Shaping a minibinder for a GYD domain protein

The surface in question belongs to a GYD domain-containing protein from a Chloroflexota bacterium. It is mostly helical, with leucines and alanines lying beside arginines, glutamates and a few loop residues. A 75-residue minibinder covers it with two helices. All structures and outcomes here are computational predictions, and none has been measured by experiment.

Target sequence: MARYLAQVSYTSEAMARLVNNPQDRGTSFRELIERLGGHVETFDFCFGEYHIATILEFPNDETMEAISMAVYASGAFKDMKITVLITMEGALRAMRRAQASGYEPPGT

Starting binder: SSEEEREALMDALAGLFKLYFQLLDMKDDAVQEVREEGGDSEEAKERIEEIKEYYKEKKDRVIEKAEKVLEKLEQ

Computed backbone of the complex, before any changes:
């Protein structure tokens, strides 16, 4: 299972619709993700450049790619940023692998 | 080619996700219309439950199709 931070922005039009008729989109999104074999750890609304921040788990990258395509195709969202999350243990394993391969940074 | 098949499957999956979100919008609009006409009446509450069940069935079919497309992508 890979973990992802997904950050999504609504268009001004879609945001106006939600303010005019508030709905819990988080429950519906969680249903979709979990029916497809994923897991939603968090789903939060935020103010700023992005409006939604969610942490997701999936067994593969194809589902995250399809979600990204659907977000852009829906017309309600203007932007989405997906960041793969790695545990500190996973990061240390990757760094040790790079060290063993003989990589030497400049200035050593 | 398998590359063309994969692209078609990815497009189909994205289209199904788009349809899922459209169904949520349609359900919300229908529910809002009933509330504007009937407020908190028992008749309005019953109509809202019927609308929710109708759209739940539509959403479930979309999810089932998405599961099948995802299975093909994983082959």
């Amino acid at each position: 299972m890979a973990r992802y931070l997904a950050q999504v922005s609504y268009t001004s039009e879609a945001m106006a619709r939600l303010v005019n008729n508030p709905q819990d989109r988080g429950t519906s999104f969680r249903e979709l993700i979990e029916r497809l074999g994923g897991h939603v750890e968090t789903f939060d609304f935020c103010f700023g450049e992005y409006h939604i921040a969610t942490i997701l788990e999936f067994p593969n990258d194809e589902t995250m790619e399809a979600i990204s395509m659907a977000v852009y195709a829906s017309g309600a969202f203007k932007d989405m940023k997906i960041t793969v999350l790695i545990t500190m243990e996973g990061a240390l394993r990757a760094m040790r692998r790079a060290q063993a391969s003989g990589y030497e940074p400049p200035g050593t | 080619s398998s590359e063309e098949e994969r692209e078609a499957l990815m497009d189909a999956l994205a289209g199904l996700f788009k349809l899922y979100f459209q169904l949520l919008d349609m359900k919300d609009d229908a529910v809002q219309e009933v509330r504007e006409e009937g407020g908190d009446s028992e008749e309005a509450k019953e109509r809202i439950e019927e609308i929710k069940e109708y759209y739940k069935e539509k959403k479930d079919r979309v999810i089932e199709k998405a599961e099948k497309v995802l299975e093909k992508l994983e082959q």

Each mutant is made from, and compared with, the incumbent, the best design so far. Substitutions are always in the binder.

Problem. Would the F17E, Q32E mutant be expected to bind less well than the starting design?

Solution. Yes, far weaker binding is predicted. On the binder's first helix, F17 lies against target L32, L36, T63, A66, I67 and A70, while Q32 hydrogen-bonds to target N21. The mutant cannot be placed reliably. Burying a charge in that greasy patch is a plausible cause, though neither substitution is tested alone.

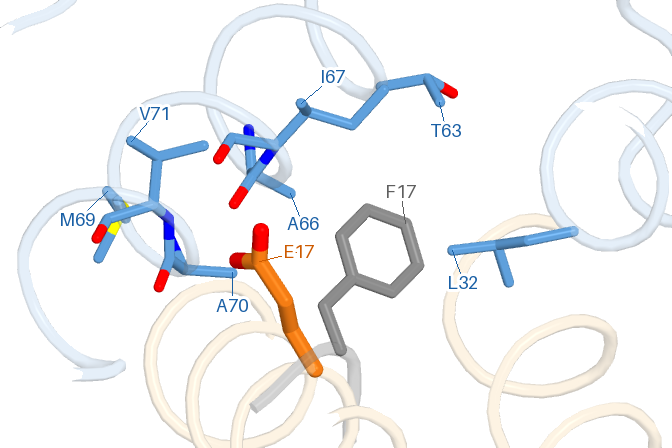
F17E overlaid on the earlier pose near target L32, I67 and A70, with the old side chain gray, the new one orange and target residues blue. Dashes in these pictures mark polar contacts in a single prediction; only those that persist from model to model count as bonds in the text.

Problem. How is predicted binding affected by R6Y, F17D, Q32N and L70T?

Solution. Very negatively, and no dependable pose emerges. Aspartate again offers a charge to the nonpolar patch, and tyrosine cannot reproduce the salt bridge from binder R6 to target E62. Both could contribute.

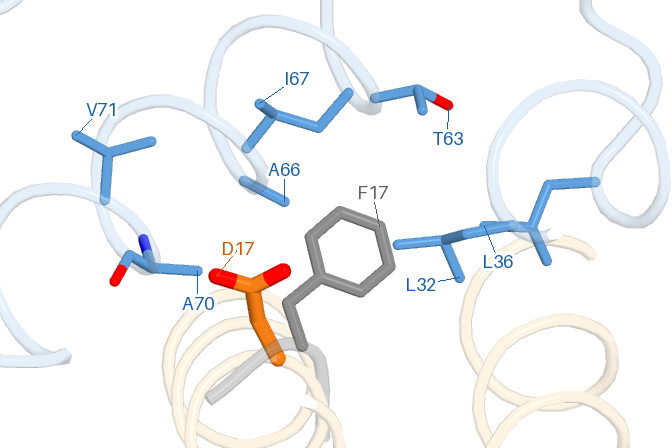
F17D overlaid on the earlier pose, among target L32, L36, I67 and A70.

Problem. Do K18R and R35Q leave modeled binding unchanged?

Solution. No, predicted binding goes up, and this mutant becomes the incumbent. Binder K18 hydrogen-bonds to the backbone of target A73, whereas arginine reaches that of S74. Binder L13 and A14 settle against target A70, while some packing by binder M10 is lost. Binder position 35 has no lasting contact either way, so arginine is the likelier, though unproven, contributor.

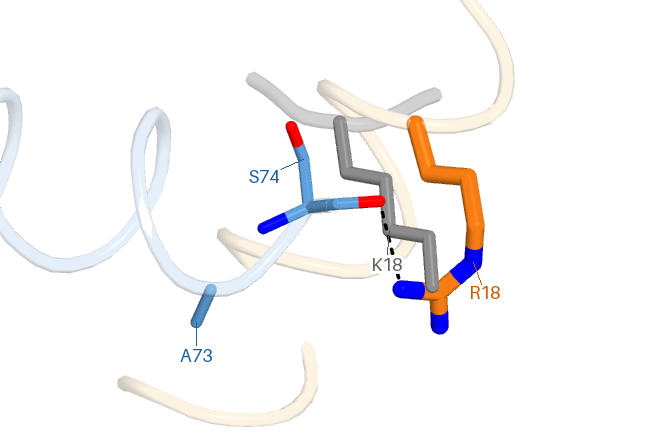
K18R beside target A73 and S74.

Problem. Are D60E and E67N expected to make the binder stickier?

Solution. No, it is predicted to be less sticky. On the binder's second helix, E60 keeps the salt bridge to target R35 and remains near the like charge of target E31. Binder N67 still touches target L36 and adds a hydrogen bond to the target R35 backbone. These contacts do not explain the decline, although first-helix packing also shifts.

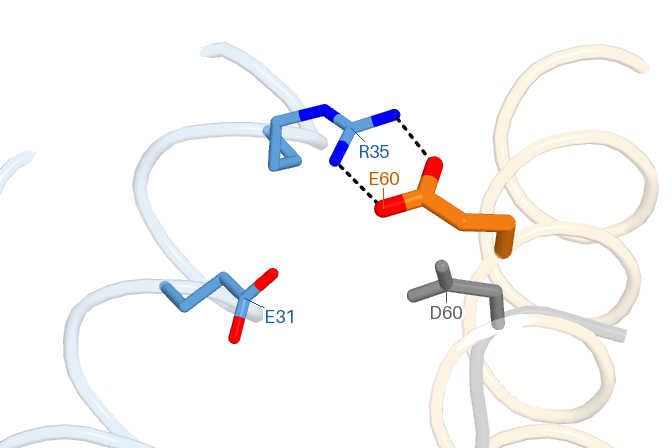
D60E with target E31 and R35.

Problem. After L24V and E74L, is this predicted to be a worse binder than the incumbent?

Solution. No, it is predicted to bind better, and both substitutions carry forward. Valine preserves the packing against target R25 and S28. Binder L74 trades a hydrogen bond to target T63 for packing against E62 and T63, and binder Y20 gains a hydrogen bond to target E31. Removing an acid near target E62 may also help.

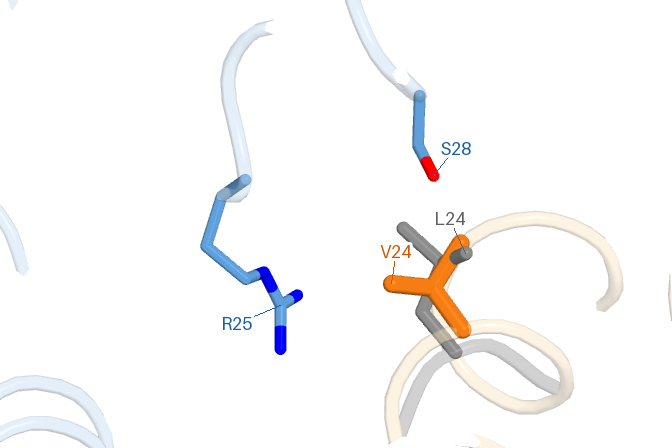
L24V against target R25 and S28.

Problem. If A14Y, R18F, D25Y and D60R go in, is the modeled complex more or less stable?

Solution. Far less stable, as computed, with no trustworthy pose. The new side chains cannot make the salt bridges from binder D25 to target R17 and R25, or from binder D60 to target R35. Phenylalanine also lacks arginine's hydrogen-bond donors, and tyrosine at binder position 14 may crowd target A73.

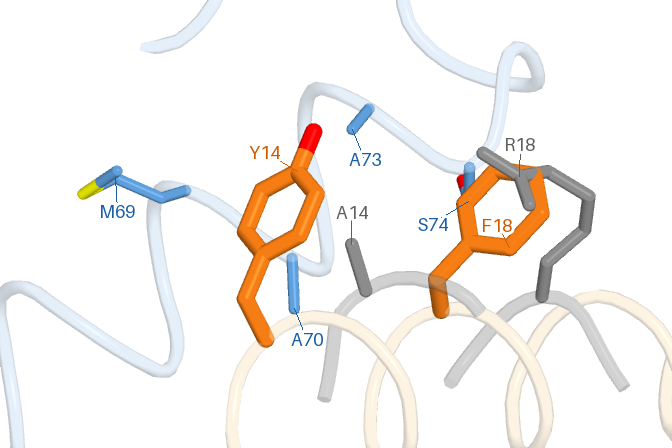
R18F and A14Y near target M69, A70, A73 and S74.

Problem. Would the F17H, V24I, Q32N, L74G mutant be expected to bind less well than the incumbent?

Solution. Yes, much weaker binding is predicted, and its placement is uncertain. Histidine brings polar nitrogens to the patch that binder F17 covers, and glycine has no side chain to rest on target E62 and T63. Either could be costly.

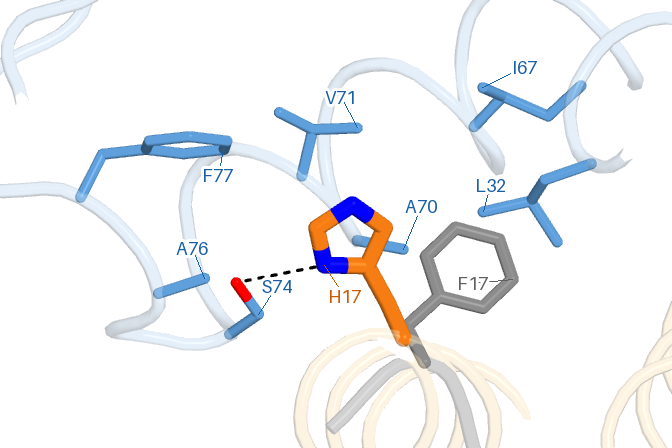
F17H among target L32, I67, A70 and V71.

Problem. How is predicted binding affected by A14S and Y20K?

Solution. Very negatively. Binder Y20 lies against target S28 and L32 and hydrogen-bonds to target E31 and the S28 backbone, whereas lysine manages only a bond to S28. Serine still touches target A73, so the lost aromatic ring seems the larger problem.

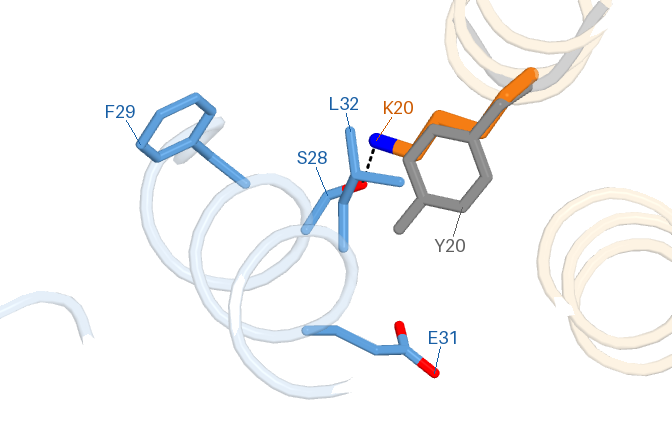
Y20K beside target S28, F29, E31 and L32.

Problem. Do L13Q and I63R leave modeled binding unchanged?

Solution. No, predicted binding drops sharply, leaving no reliable pose. In the incumbent, L13 touches target A70, and I63 fits against target E31, L32 and R35. Polar replacements probably spoil this packing, and arginine may also repel target R35.

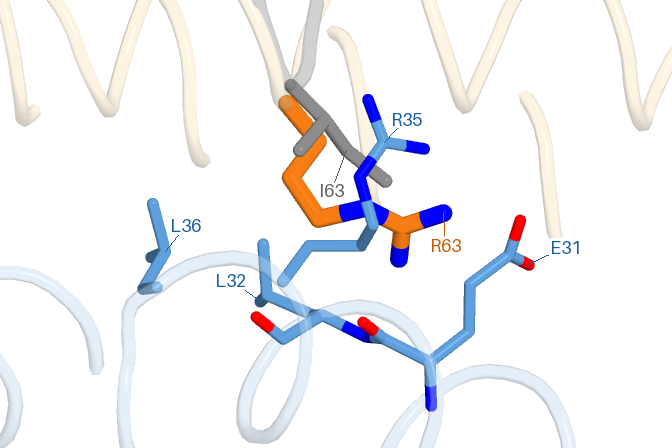
I63R overlaid on the earlier pose, near target E31, L32, R35 and L36.

Problem. Are M10Q and F17A predicted to make the binder stickier?

Solution. No, binding is expected to be about unchanged, and the incumbent stays. Alanine keeps only target A70 of phenylalanine's partners, while glutamine exchanges packing against target M69 for a hydrogen bond to the target A66 backbone. Binder position 17 apparently need not be large, unless glutamine is compensating.

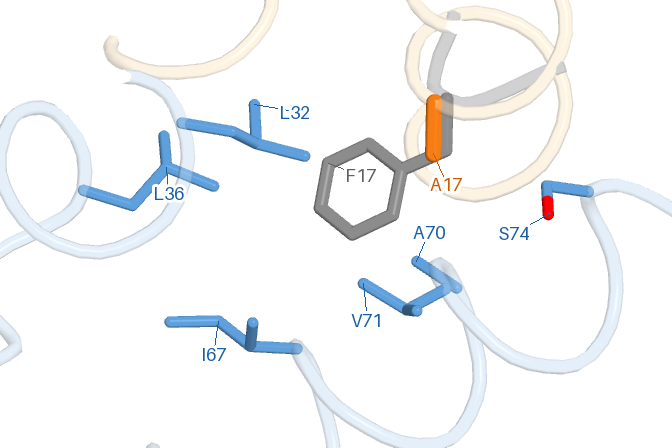
F17A facing target L32, L36, I67, A70 and V71.

Problem. After F17Y, K56N, D60Y and I63Y, is this predicted to be a worse binder than the incumbent?

Solution. Yes, it is predicted to bind far worse. Binder Y17 retains only target L32, perhaps because its hydroxyl suits the patch poorly. Binder positions 56 and 60 lose their salt bridges to target E31 and R35, respectively, although binder Y63 keeps isoleucine's partners. The blame cannot be apportioned.

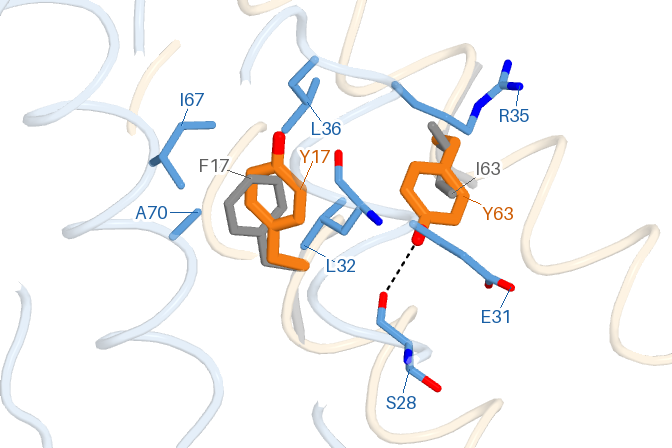
F17Y and I63Y with target E31, L32, R35 and A70.

Problem. If R18K and Y20D go in, is the modeled complex more or less stable?

Solution. Less stable, by prediction. Lysine still touches target S74 but loses arginine's hydrogen bonds to the target backbone. Aspartate gives up tyrosine's hydrogen bonds and only grazes target L32, again suggesting that the ring at binder position 20 matters.

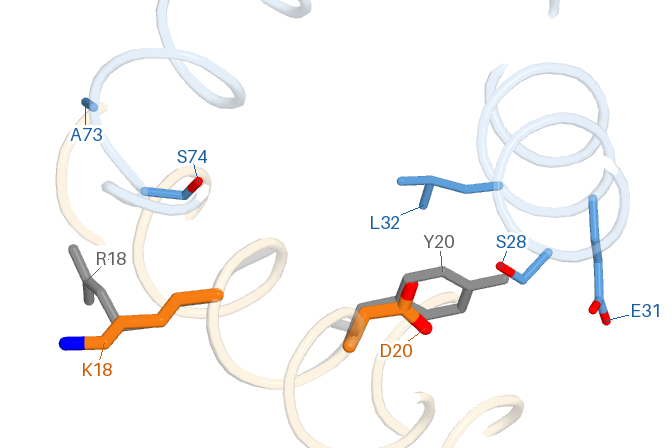
Y20D and R18K with target S28, E31, L32, A73 and S74.

Problem. Would the Q35E, E64D mutant be expected to bind less well than the incumbent?

Solution. No, comparable binding is predicted, and neither substitution is kept. Binder D64 gains a salt bridge to target R35, possibly offset by the loss of the one between binder K56 and target E31. Binder E35 finds no steady partner.

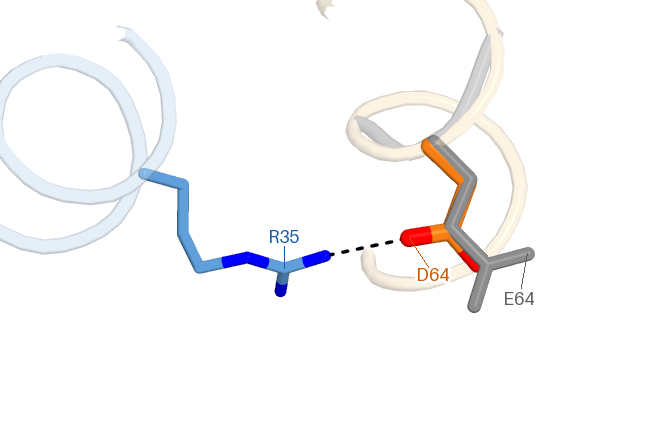
E64D beside target R35.

Problem. How is predicted binding affected by G15T, D29E, Q32N and L74A?

Solution. Negatively. Binder E29 keeps its charge yet loses the salt bridge to target R17. Binder N32 drops the hydrogen bond to the target N20 backbone, and binder A74 no longer reaches target E62 and T63. These losses may add up, while binder position 15 still has no steady contact.

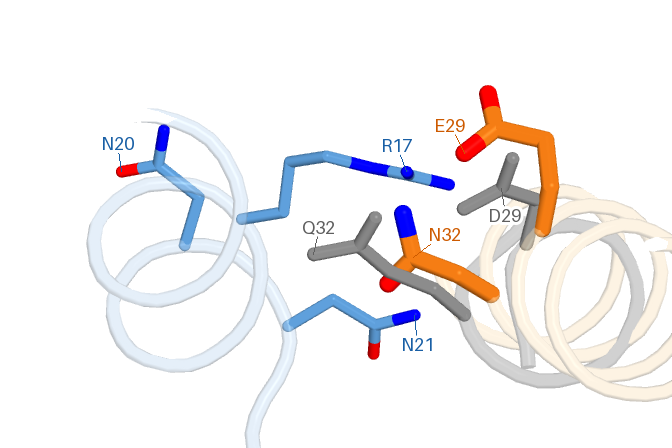
Q32N and D29E near target R17, N20 and N21.

Problem. Do F17V and Q35N leave modeled binding unchanged?

Solution. Yes, predicted binding is about the same, so the incumbent remains. Valine holds on to target L32, A70 and V71, gives up L36 and I67, and adds S74. Binder N35 makes no lasting contact. A smaller nonpolar residue again seems adequate at binder position 17.

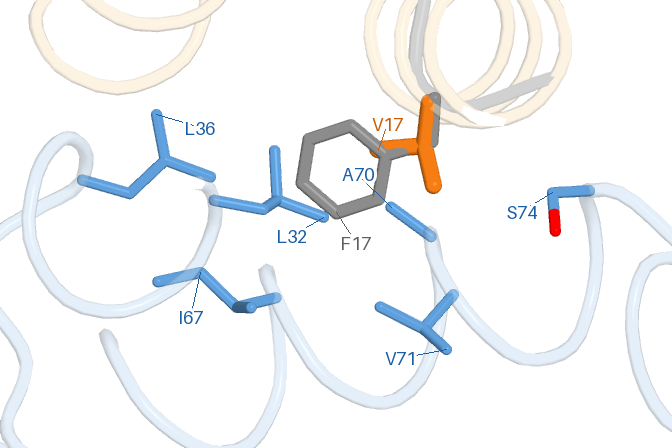
F17V among target L32, A70, V71 and S74.

Problem. Are I63E and A66E expected to make the binder stickier?

Solution. No, it is predicted to be much less sticky. Binder E63 loses the packing against target L32 and puts a negative charge beside target E31, which also loses its bonds to binder Y20 and K56. Binder E66 only brushes the target, so repulsion and lost packing at position 63 are the likelier causes.

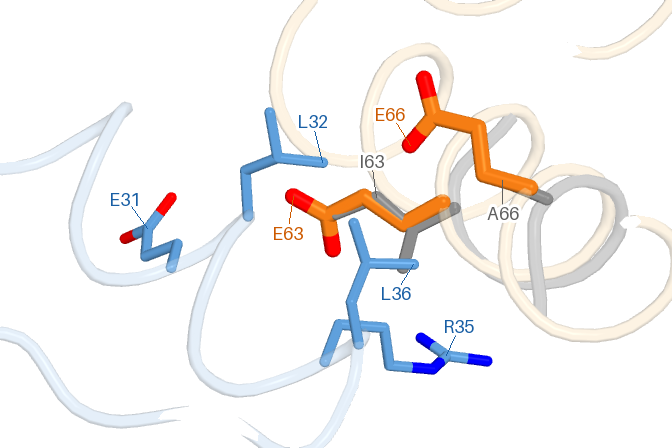
I63E and A66E near target E31, L32, R35 and L36.

Problem. After F17I, R18K, Q32G and E67I, is this predicted to be a worse binder than the incumbent?

Solution. No, it is predicted to bind better, and all four substitutions are kept. Binder I17 meets target L32, A70, V71 and S74, as valine does. Binder I67 packs against target R35 in place of a salt bridge, which binder E64 now supplies. Binder K18 and G32 both lose hydrogen bonds to the target backbone. Better nonpolar fit may outweigh those losses, but no single substitution can take the credit.

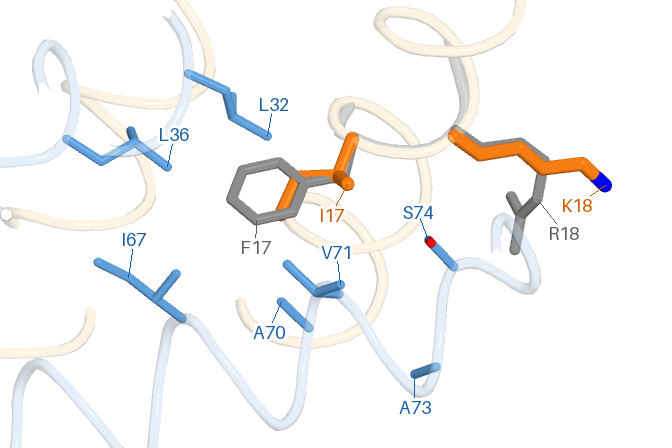
F17I and R18K with target L32, A70, V71, A73 and S74.

This last mutant is the best overall, with far better predicted binding than the start. It carries F17I, L24V, Q32G, R35Q, E67I and E74L, and position 18 has returned to lysine.

Final binder: SSEEEREALMDALAGLIKLYFQLVDMKDDAVGEVQEEGGDSEEAKERIEEIKEYYKEKKDRVIEKAIKVLEKLLQ

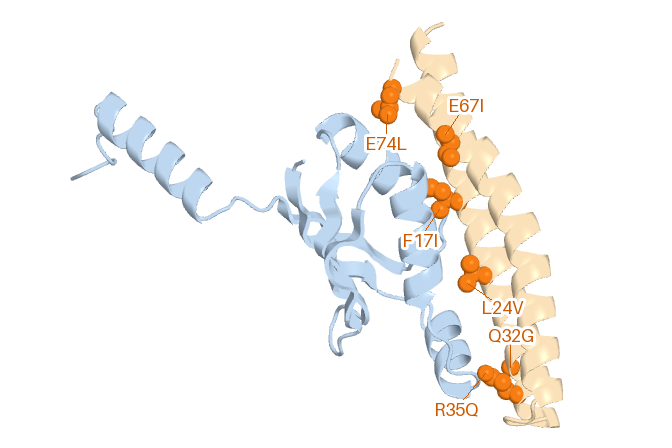
The final complex, with the target pale blue, the binder pale orange and side chains that differ from the start as orange spheres.

What, then, does this target want? The predictions favor a nonpolar center, with binder M10, L13, A14, I17 and F21 covering the region around target L32 and A70. Binder position 17 accepts nonpolar side chains of several sizes, whereas every mutant with an acid, histidine or tyrosine there fares far worse. The models also favor tyrosine at binder position 20, for both packing and hydrogen bonds, isoleucine at 63, and leucine at 74 against target E62 and T63.

Around that center, they favor complementary charges: binder D25, D28 and D29 toward target R17 and R25, binder D60 and E64 toward target R35, and binder K59 toward target E31. They argue against charges at binder positions 17, 20 and 63, and against stripping away the acids that face the target's arginines. Since every mutant combines substitutions, each of these preferences remains an inference.